The target was the HTH-type transcriptional repressor YvoA from Actinomycetota.

Target sequence (possibly a single domain): MRRRGIGTQVVHGRVTRNVELTSLYEDLERQGQTPRTEMLSSSRGEADEKVAEALGVEVGSPVLHLTRLRTADGVPLAVLDNVLPEPFVDLDPDDLATHGLYQLLRGRGVIMRVAKQRIGARAATASEARLLDLPRGGAVLTMSRTAFDSSGRAVEYGQHCYRPDLYSFEITLVDR

Starting nanobody (VHH), numbered sequentially along the chain: EVQLVESGGGLVQAGGSLRLSCVASGIISSLPLAAWYRQPPGNERDWVATIGYVRTNYADSVKGRFTVSRDNAKNTLYLQMNSLEPEDTATYYCWDYYNKIWGQGTLVTVSS

Backbone model:
Amino acid sequence: MRRRGIGTQVVHGRVTRNVELTSLYEDLERQGQTPRTEMLSSSRGEADEKVAEALGVEVGSPVLHLTRLRTADGVPLAVLDNVLPEPFVDLDPDDLATHGLYQLLRGRGVIMRVAKQRIGARAATASEARLLDLPRGGAVLTMSRTAFDSSGRAVEYGQHCYRPDLYSFEITLVDR
Amino acid sequence: EVQLVESGGGLVQAGGSLRLSCVASGIISSLPLAAWYRQPPGNERDWVATIGYVRTNYADSVKGRFTVSRDNAKNTLYLQMNSLEPEDTATYYCWDYYNKIWGQGTLVTVSS
Repeated sequence: MRRRGIGTQVVHGRVTRNVELTSLYEDLERQGQTPRTEMLSSSRGEADEKVAEALGVEVGSPVLHLTRLRTADGVPLAVLDNVLPEPFVDLDPDDLATHGLYQLLRGRGVIMRVAKQRIGARAATASEARLLDLPRGGAVLTMSRTAFDSSGRAVEYGQHCYRPDLYSFEITLVDR
Repeated sequence: EVQLVESGGGLVQAGGSLRLSCVASGIISSLPLAAWYRQPPGNERDWVATIGYVRTNYADSVKGRFTVSRDNAKNTLYLQMNSLEPEDTATYYCWDYYNKIWGQGTLVTVSS
């Protein structure tokens, strides 16, 4: 197994800039705290029309639904809904307690190349407000994302909501 | 511009109590999500307590001894520290999650 070194991480090539979330807690990780992700639910089901369209599968196709809560230092930050198609419907929820979703997908040979994201805002549902410690009628920042592998197949459809007081989207636009 | 100023630190004997204050100033008149952290001498900054809209949360090491509270009319965050132990010796900082700012800190020294 090769030891990682500084020189082996230099990569040049075409750069696709995705919108990245800024998190107050990512800066705080360097100060000795680690964000936690907690599994709220994991269930197998069938793709409805919205999920089928997002994933490019037929309505009724098998999918895995995941709902997770991200916290750090006692603060709920985001509710993360993910839907995974075959062949990922058999992911073990216990592995997601100790590994990142994309880490597990890479372990299965997935090379993600493109993601399509939609960013928005709305009022939190009652359930979201309780989970995120928001006042009644509080706003959430939303992101939906479909990630695609190197063959153009969708591997994950995410629908996330975030506390807008703790997150902002930052996009670097490059003029050619 | 928002500034955070901590006060109330000092020297106290083990078993004693202190109340820390963190006053926010500037145009923003509230601290809707705020926290206390502490940095023991020679160590990294540790989380102590967080106060949000409806919840408070505490690190295990202080639960039952420390209480965080807020007075929105005075734009002030408090940390009531009881049953202090020498391990509580640290510089205590107030953190505003929204503006990403720290106060300058207030030193608490707990002697045997």

All structures and binding changes reported here were predicted computationally, not measured in the lab.

## Round 1: R55Q

R55Q replaced the binder's positively charged Arg55, in CDR2, with neutral glutamine. The starting design had no reliable placement on the target, so Arg55 had no assignable contacts. Modeling suggested that the binder lost affinity upon this swap. The variant could not be placed either, leaving no structural explanation, and the starting design was kept.

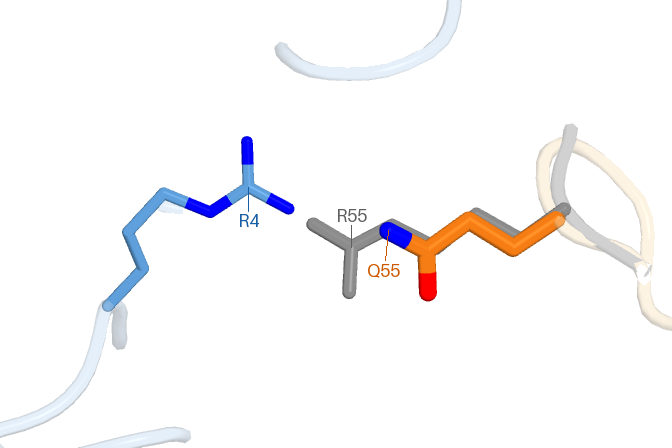
R55Q near target Arg4, with the old binder overlaid on the new pose; close-ups show old side chains in gray, new ones in orange and target residues in blue. These views use one predicted model apiece and draw its polar contacts as dashes; the description keeps to bonds found in a majority of the models.

## Round 2: N57F and Y97E

N57F put an aromatic ring into CDR2, and Y97E exchanged one in CDR3 for an acid. Neither original residue had known contacts. The result was likely a poorer binder than the best design so far. Its position on the target remained uncertain, and the effects of the two discarded swaps could not be separated.

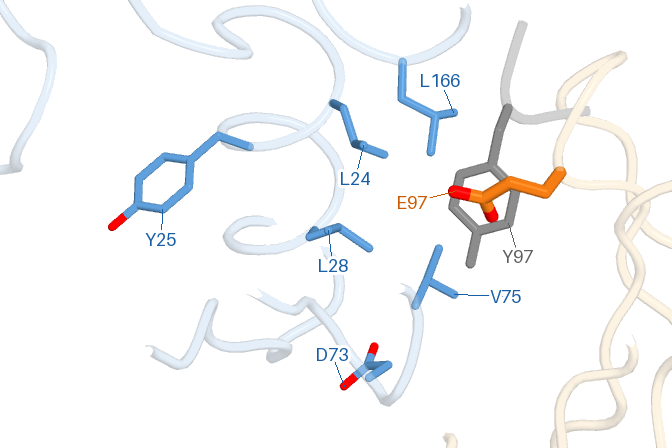
Y97E with target Leu24, Tyr25, Leu28, Asp73, Val75 and Leu166.

## Round 3: Y53F

Y53F removed the hydroxyl from the binder's Tyr53, a CDR2 residue with no established partner. Compared with the best design so far, the swap was predicted to reduce affinity. No dependable binding mode emerged to show why, and the starting design again stood.

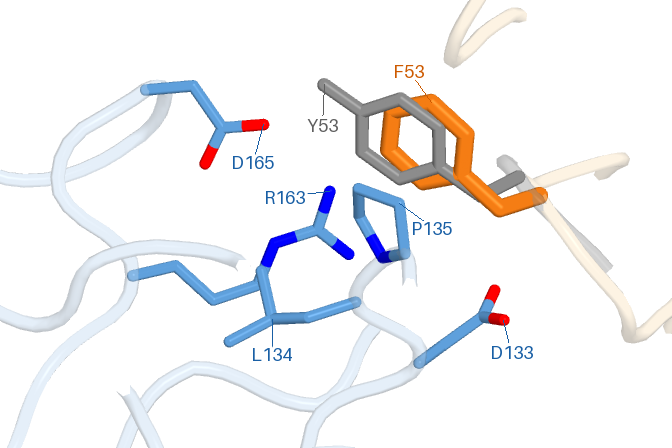
Y53F with target Asp133, Leu134, Pro135, Arg163 and Asp165.

## Round 4: G52L and Y97R

G52L added a branched side chain at a flexible CDR2 position, while Y97R introduced positive charge into CDR3. Contacts were undefined for both original residues. The pair likely made the nanobody a looser binder and was dropped. The complex was still too uncertain to interpret, although neither charge tried at position 97 had been part of an improvement.

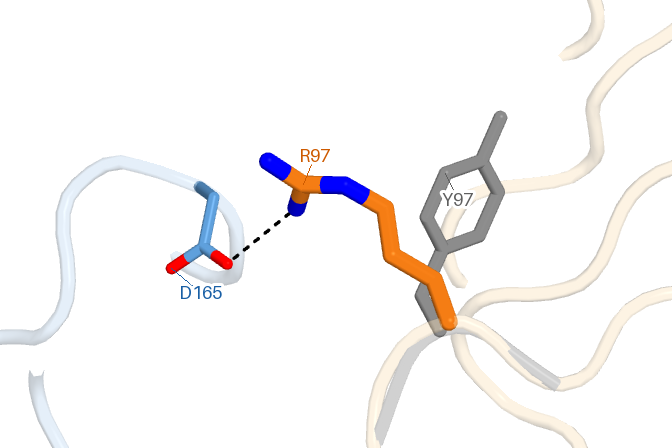
Y97R near target Asp165, with the old binder overlaid on the new pose.

## Round 5: Y53R and Y98L

Y53R in CDR2 and Y98L in CDR3 replaced two binder tyrosines, neither with assignable contacts, by non-aromatic residues. Modeling suggested that the binder gained affinity, and both swaps were carried forward.

The nanobody now adopted a credible pose. Its Arg53 formed a backbone hydrogen bond to target Asp133 and lay against Asp133 and Pro135, while its Leu98 rested on target Asp165. Slimmer side chains may have let the two CDRs settle against these target loops, but neither swap could be credited individually.

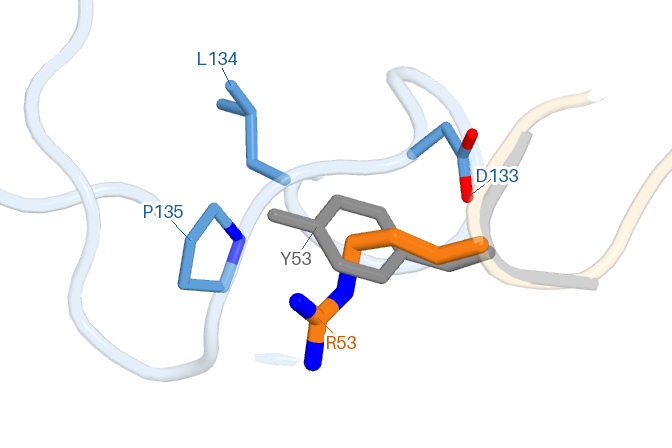
Y53R with target Asp133, Leu134 and Pro135, with the old binder overlaid on the new pose.

## Round 6: L33A and T50S

L33A shortened the binder's Leu33, in CDR1, which touched target Leu166. T50S removed a methyl group from Thr50, in CDR2, which hydrogen-bonded to the backbone of target Asp73 and sat against Gly74. This was likely a far poorer binder than the best design so far, and it was not retained.

The defined pose was lost. Serine kept a hydroxyl, so the cause may have been reduced nonpolar packing at either site, or poorer positioning of that hydroxyl without threonine's branch.

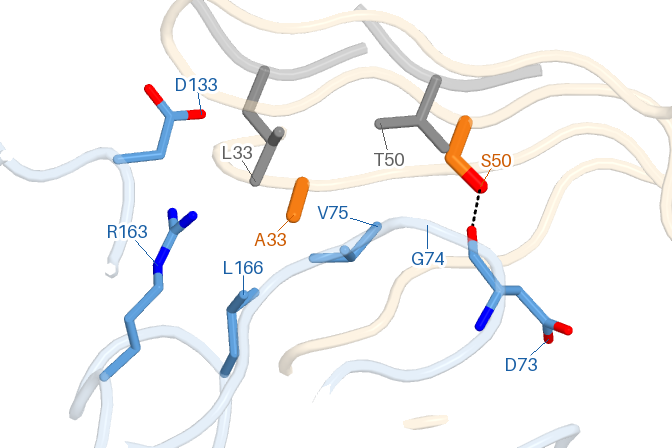
T50S and L33A with target Asp73, Gly74, Val75, Asp133, Arg163 and Leu166.

## Round 7: V54R

V54R placed a long, basic side chain in CDR2, where the binder's Val54 had offered only a backbone hydrogen bond to target Asp133. The swap was predicted to enhance affinity and entered the best design so far.

Arg54 preserved that bond and added a salt bridge with Asp133. It also hydrogen-bonded to the backbone of target Ala129 and Leu134 and leaned on Arg130. The gain probably arose because arginine's guanidinium group could engage both an acid and the backbone carbonyls where a target helix gave way to a loop, which valine could not do.

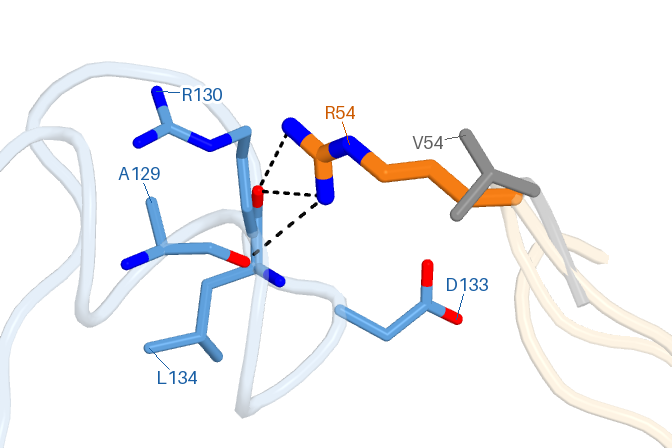
V54R with target Ala129, Arg130, Asp133 and Leu134.

## Round 8: R54K and N57L

R54K substituted lysine for the binder arginine that linked target Ala129, Arg130, Asp133 and Leu134. N57L made a nearby CDR2 residue, which touched target Gly74, hydrophobic. Together they likely made the nanobody a much looser binder, and both were discarded.

The variant had no trustworthy pose. Lysine kept the charge but lacked arginine's broad, flat array of hydrogen-bond donors, which may have been needed to reach several partners at once. Leucine could also have fitted poorly against Gly74.

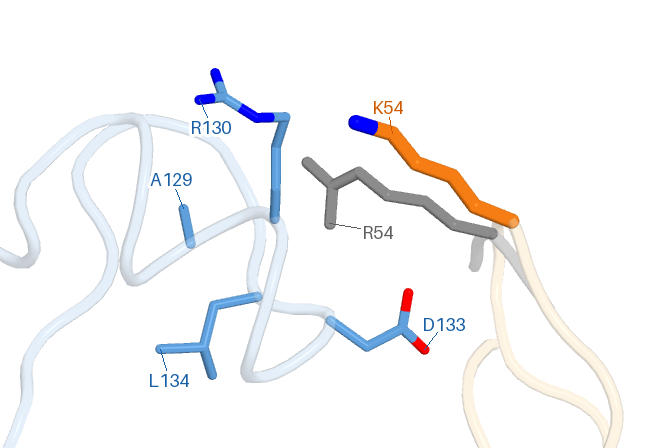
R54K with target Ala129, Arg130, Asp133 and Leu134, with the variant overlaid on the earlier design's pose.

## Round 9: R53K

R53K exchanged one basic residue for another at a binder position that made a backbone hydrogen bond to target Asp133 and touched Pro135. Modeling suggested a large loss of affinity, so Arg53 stayed.

The binder could no longer be placed with confidence. Positive charge was evidently not sufficient here. Because lysine could in principle form the same backbone bond, the contacts did not explain the size of the loss.

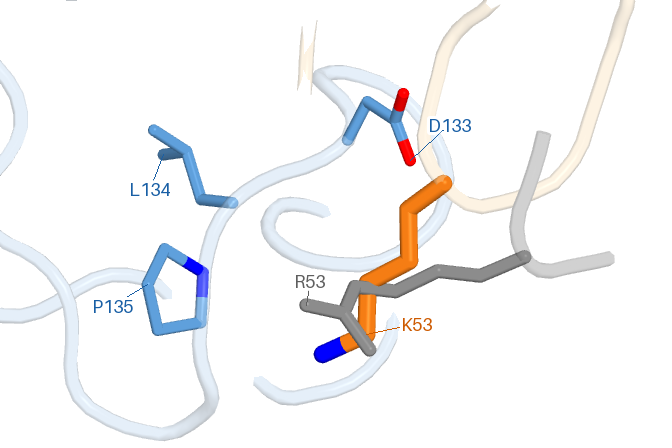
R53K with target Asp133, Leu134 and Pro135.

## Round 10: Y97F

Y97F removed the hydroxyl from the binder's Tyr97, whose side chain lay against target Val75 and Leu166. The variant was likely a better binder than the best design so far and replaced it.

Phe97 kept the contact with Val75 but not with Leu166, so added contacts did not account for the gain. A purely nonpolar ring may have suited this hydrophobic patch by avoiding the cost of partly burying an unpaired hydroxyl.

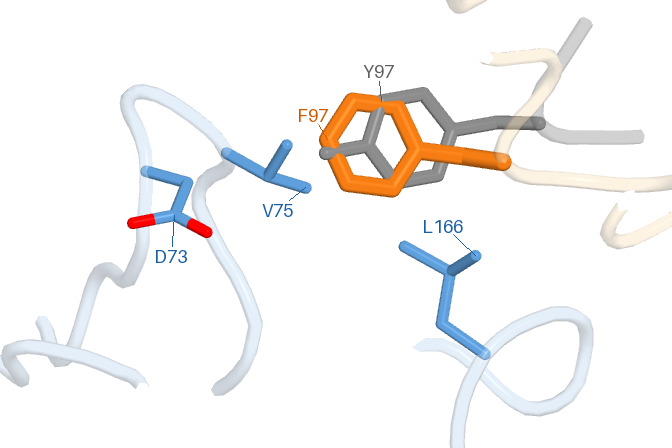
Y97F with target Asp73, Val75 and Leu166.

## Round 11: T50Y and F97Y

T50Y greatly enlarged the binder's Thr50, which touched target Gly74 and hydrogen-bonded to the Asp73 backbone. F97Y restored the hydroxyl on the ring beside target Val75. The pair was predicted to reduce affinity sharply and was not kept.

Tyr50 spread over target Gly74, Val75 and Pro76 and hydrogen-bonded to Asp133 instead of Asp73, while Tyr97 touched Val75 and Leu166. Elsewhere, binder Leu33 parted from target Val75, binder Tyr37 stopped packing against target Asp73, and binder Leu98 left target Asp165. The bulky Tyr50 may have wedged the surfaces apart, although undoing the previous round's swap probably contributed too.

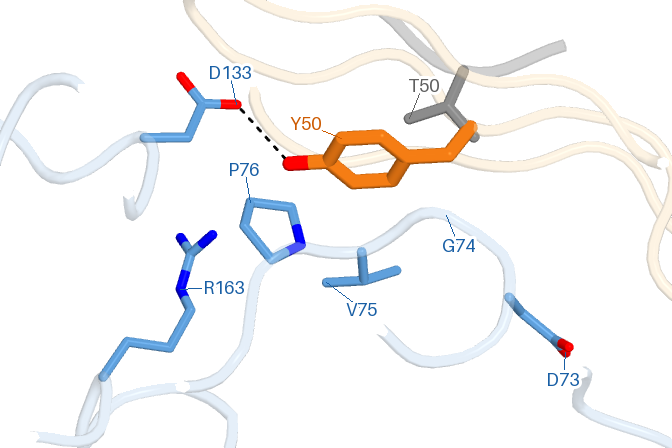
T50Y with target Asp73, Gly74, Val75, Pro76, Asp133 and Arg163.

## Round 12: P32K

P32K replaced a rigid CDR1 proline, which had no consistent contact with the target, with a flexible lysine. The swap likely made binding neither tighter nor looser, and Pro32 was retained. Lys32 found no stable partner either, suggesting that this position lay outside the interface.

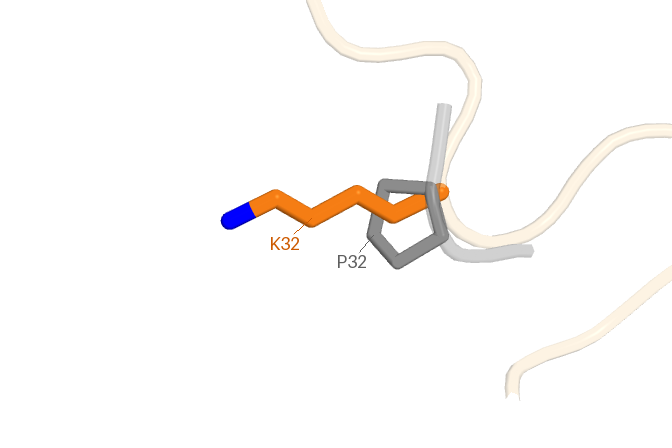
P32K, with no target residue near enough to be drawn.

## Round 13: T50N

T50N put an amide in place of the binder hydroxyl that bonded to the target's Asp73 backbone, beside Gly74. Modeling suggested that the binder lost much of its affinity, and the swap was dropped.

No reliable pose remained. With the earlier serine and tyrosine variants, this single swap suggested that hydrogen-bonding ability was not enough at position 50. Threonine's compact, branched shape probably mattered against this target loop.

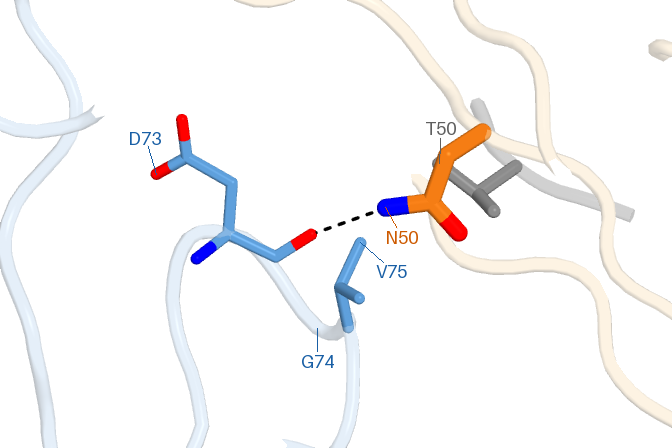
T50N with target Asp73, Gly74 and Val75.

## Round 14: R54G and F97S

R54G deleted the binder side chain that paired with target Asp133 and bonded to the Ala129 and Leu134 backbone. F97S replaced the ring on target Val75 with a small polar group. The result was likely a far poorer binder than the best design so far, which was left unchanged.

The binding mode became uncertain. Removing a polar anchor and a hydrophobic contact together plausibly explained this, though their shares were unknown.

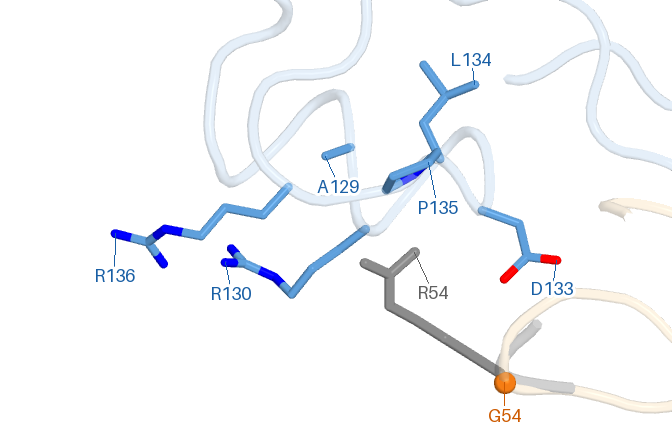
R54G with target Ala129, Arg130, Asp133, Leu134, Pro135 and Arg136, with the variant overlaid on the earlier design's pose.

## Round 15: F97Q and L98V

Both swaps altered CDR3. F97Q made the binder residue on target Val75 polar, and L98V shortened the one touching target Asp165 and Leu166. They were predicted to reduce affinity substantially, and neither was carried forward.

The binder shifted on the target. Gln97 touched Leu166 instead of Val75, and Val98 had no lasting contact. Glutamine was probably a poor cover for the nonpolar patch, and valine may have been too short to reach the target.

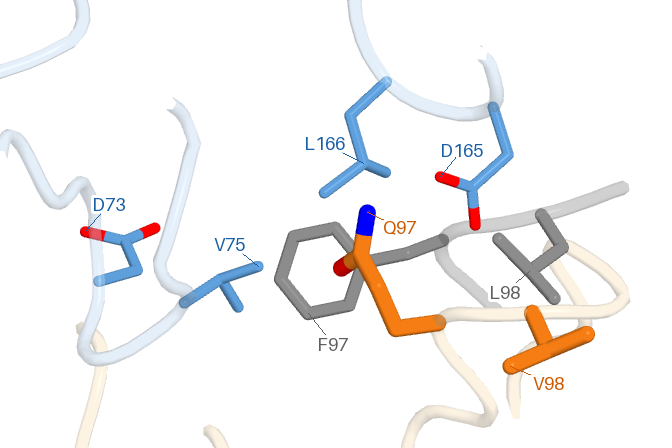
F97Q and L98V with target Asp73, Val75, Asp165 and Leu166.

## Round 16: L33G and R55K

L33G removed the binder side chain resting on target Val75 and Leu166. R55K changed the arginine that hydrogen-bonded to the backbone of target Arg130 and Leu131. The pair likely made the nanobody a much looser binder and was set aside.

The binder again moved. Gly33 made no persistent contact, and Lys55 only grazed target Arg130, Leu131 and Asp133. Lost hydrophobic packing, as suspected with Ala33, and lost hydrogen bonds to the target helix could each have been responsible.

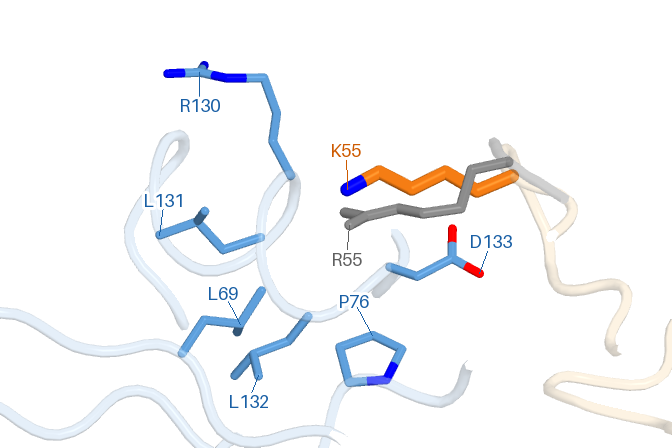
R55K with target Leu69, Pro76, Arg130, Leu131, Leu132 and Asp133.

## Round 17: R53L and R54I

R53L and R54I made two CDR2 arginines hydrophobic. Both had formed backbone hydrogen bonds to target Asp133. Binder Arg53 also touched Asp133 and Pro135, while Arg54 supplied the salt bridge and the bonds to target Ala129 and Leu134. Modeling suggested that the binder lost affinity, and the swaps were not kept.

Both backbone bonds to Asp133 survived. Leu53 lay against target Leu134 and Pro135, and Ile54 against Asp133. Isoleucine could not reproduce Arg54's side-chain bonds, which was the likelier cause, although it was not tested alone.

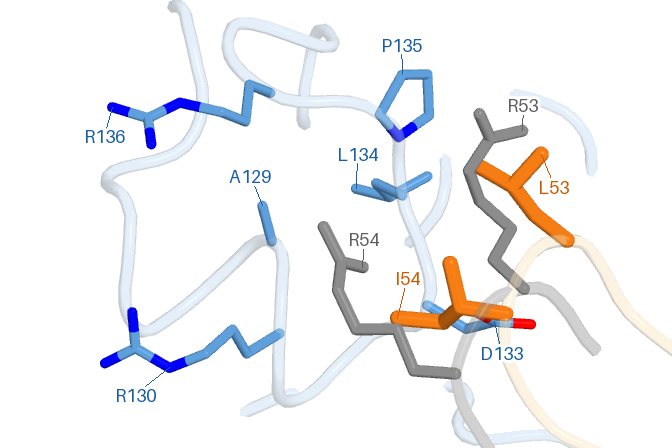
R54I and R53L with target Ala129, Arg130, Asp133, Leu134, Pro135 and Arg136.

## Round 18: R53M and N57S

R53M put an uncharged, flexible side chain where the binder's Arg53 touched target Asp133 and Pro135 and made a backbone bond to Asp133. N57S shrank the binder residue against target Gly74. This was likely a better binder than the best design so far, and both swaps were retained.

Met53 kept the backbone bond and packed against target Leu134 and Pro135, while Ser57 still touched Gly74. Methionine may have suited those nonpolar neighbors, and serine the close approach to glycine, but their contributions were not separated.

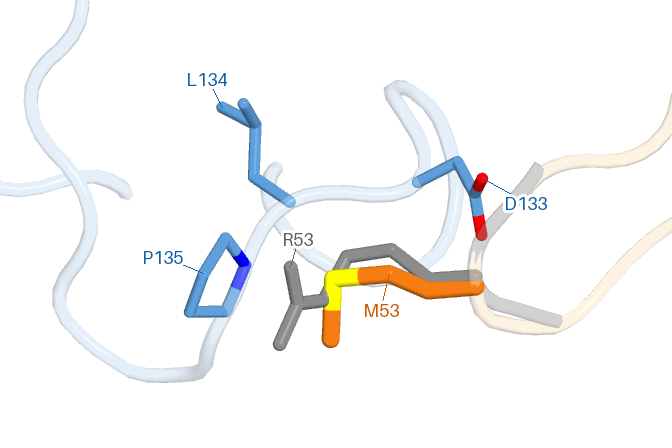
R53M with target Asp133, Leu134 and Pro135.

## The final design

The best design overall came from round 18 and differed from the start by Y53M, V54R, N57S, Y97F and Y98L. It was predicted to bind far better than the starting nanobody, with moderate confidence in the modeled interface.

Final sequence: EVQLVESGGGLVQAGGSLRLSCVASGIISSLPLAAWYRQPPGNERDWVATIGMRRTSYADSVKGRFTVSRDNAKNTLYLQMNSLEPEDTATYYCWDFLNKIWGQGTLVTVSS

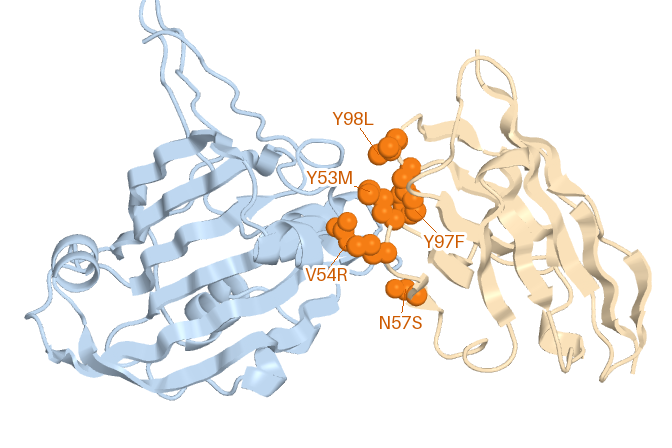
The final complex, with the target in pale blue, the binder in pale orange and side chains that differ from the start as orange spheres.

## What the target wants from a binder

At the target's Ala129 to Pro135 segment, the predictions favored arginine at binder position 54, pairing with Asp133 and bonding to the nearby backbone. Position 53 supplied a backbone bond and packing against Leu134 and Pro135. Methionine or arginine appeared there in improved designs, whereas lysine and phenylalanine were each unfavorable alone. Binder Arg55, which finally lay against target Pro76 and Asp133, was best left in place.

At the target's Asp73 and Gly74 loop, the models favored threonine at binder position 50 and a small polar residue at 57, supported by hydrogen bonds from framework Tyr37 and Trp47 to target Asp73. Nearby, they favored sizable nonpolar side chains: binder Leu33 on target Val75 and Leu166, Phe97 on Val75, and Leu98 against Asp165.

The predictions argued against lysine as a stand-in for the CDR2 arginines, replacing Thr50, shortening Leu33 or Leu98, and placing polar or charged groups at position 97. Much of that evidence came from paired swaps, so it was less certain than the single-swap support for Thr50, Arg54 and Phe97.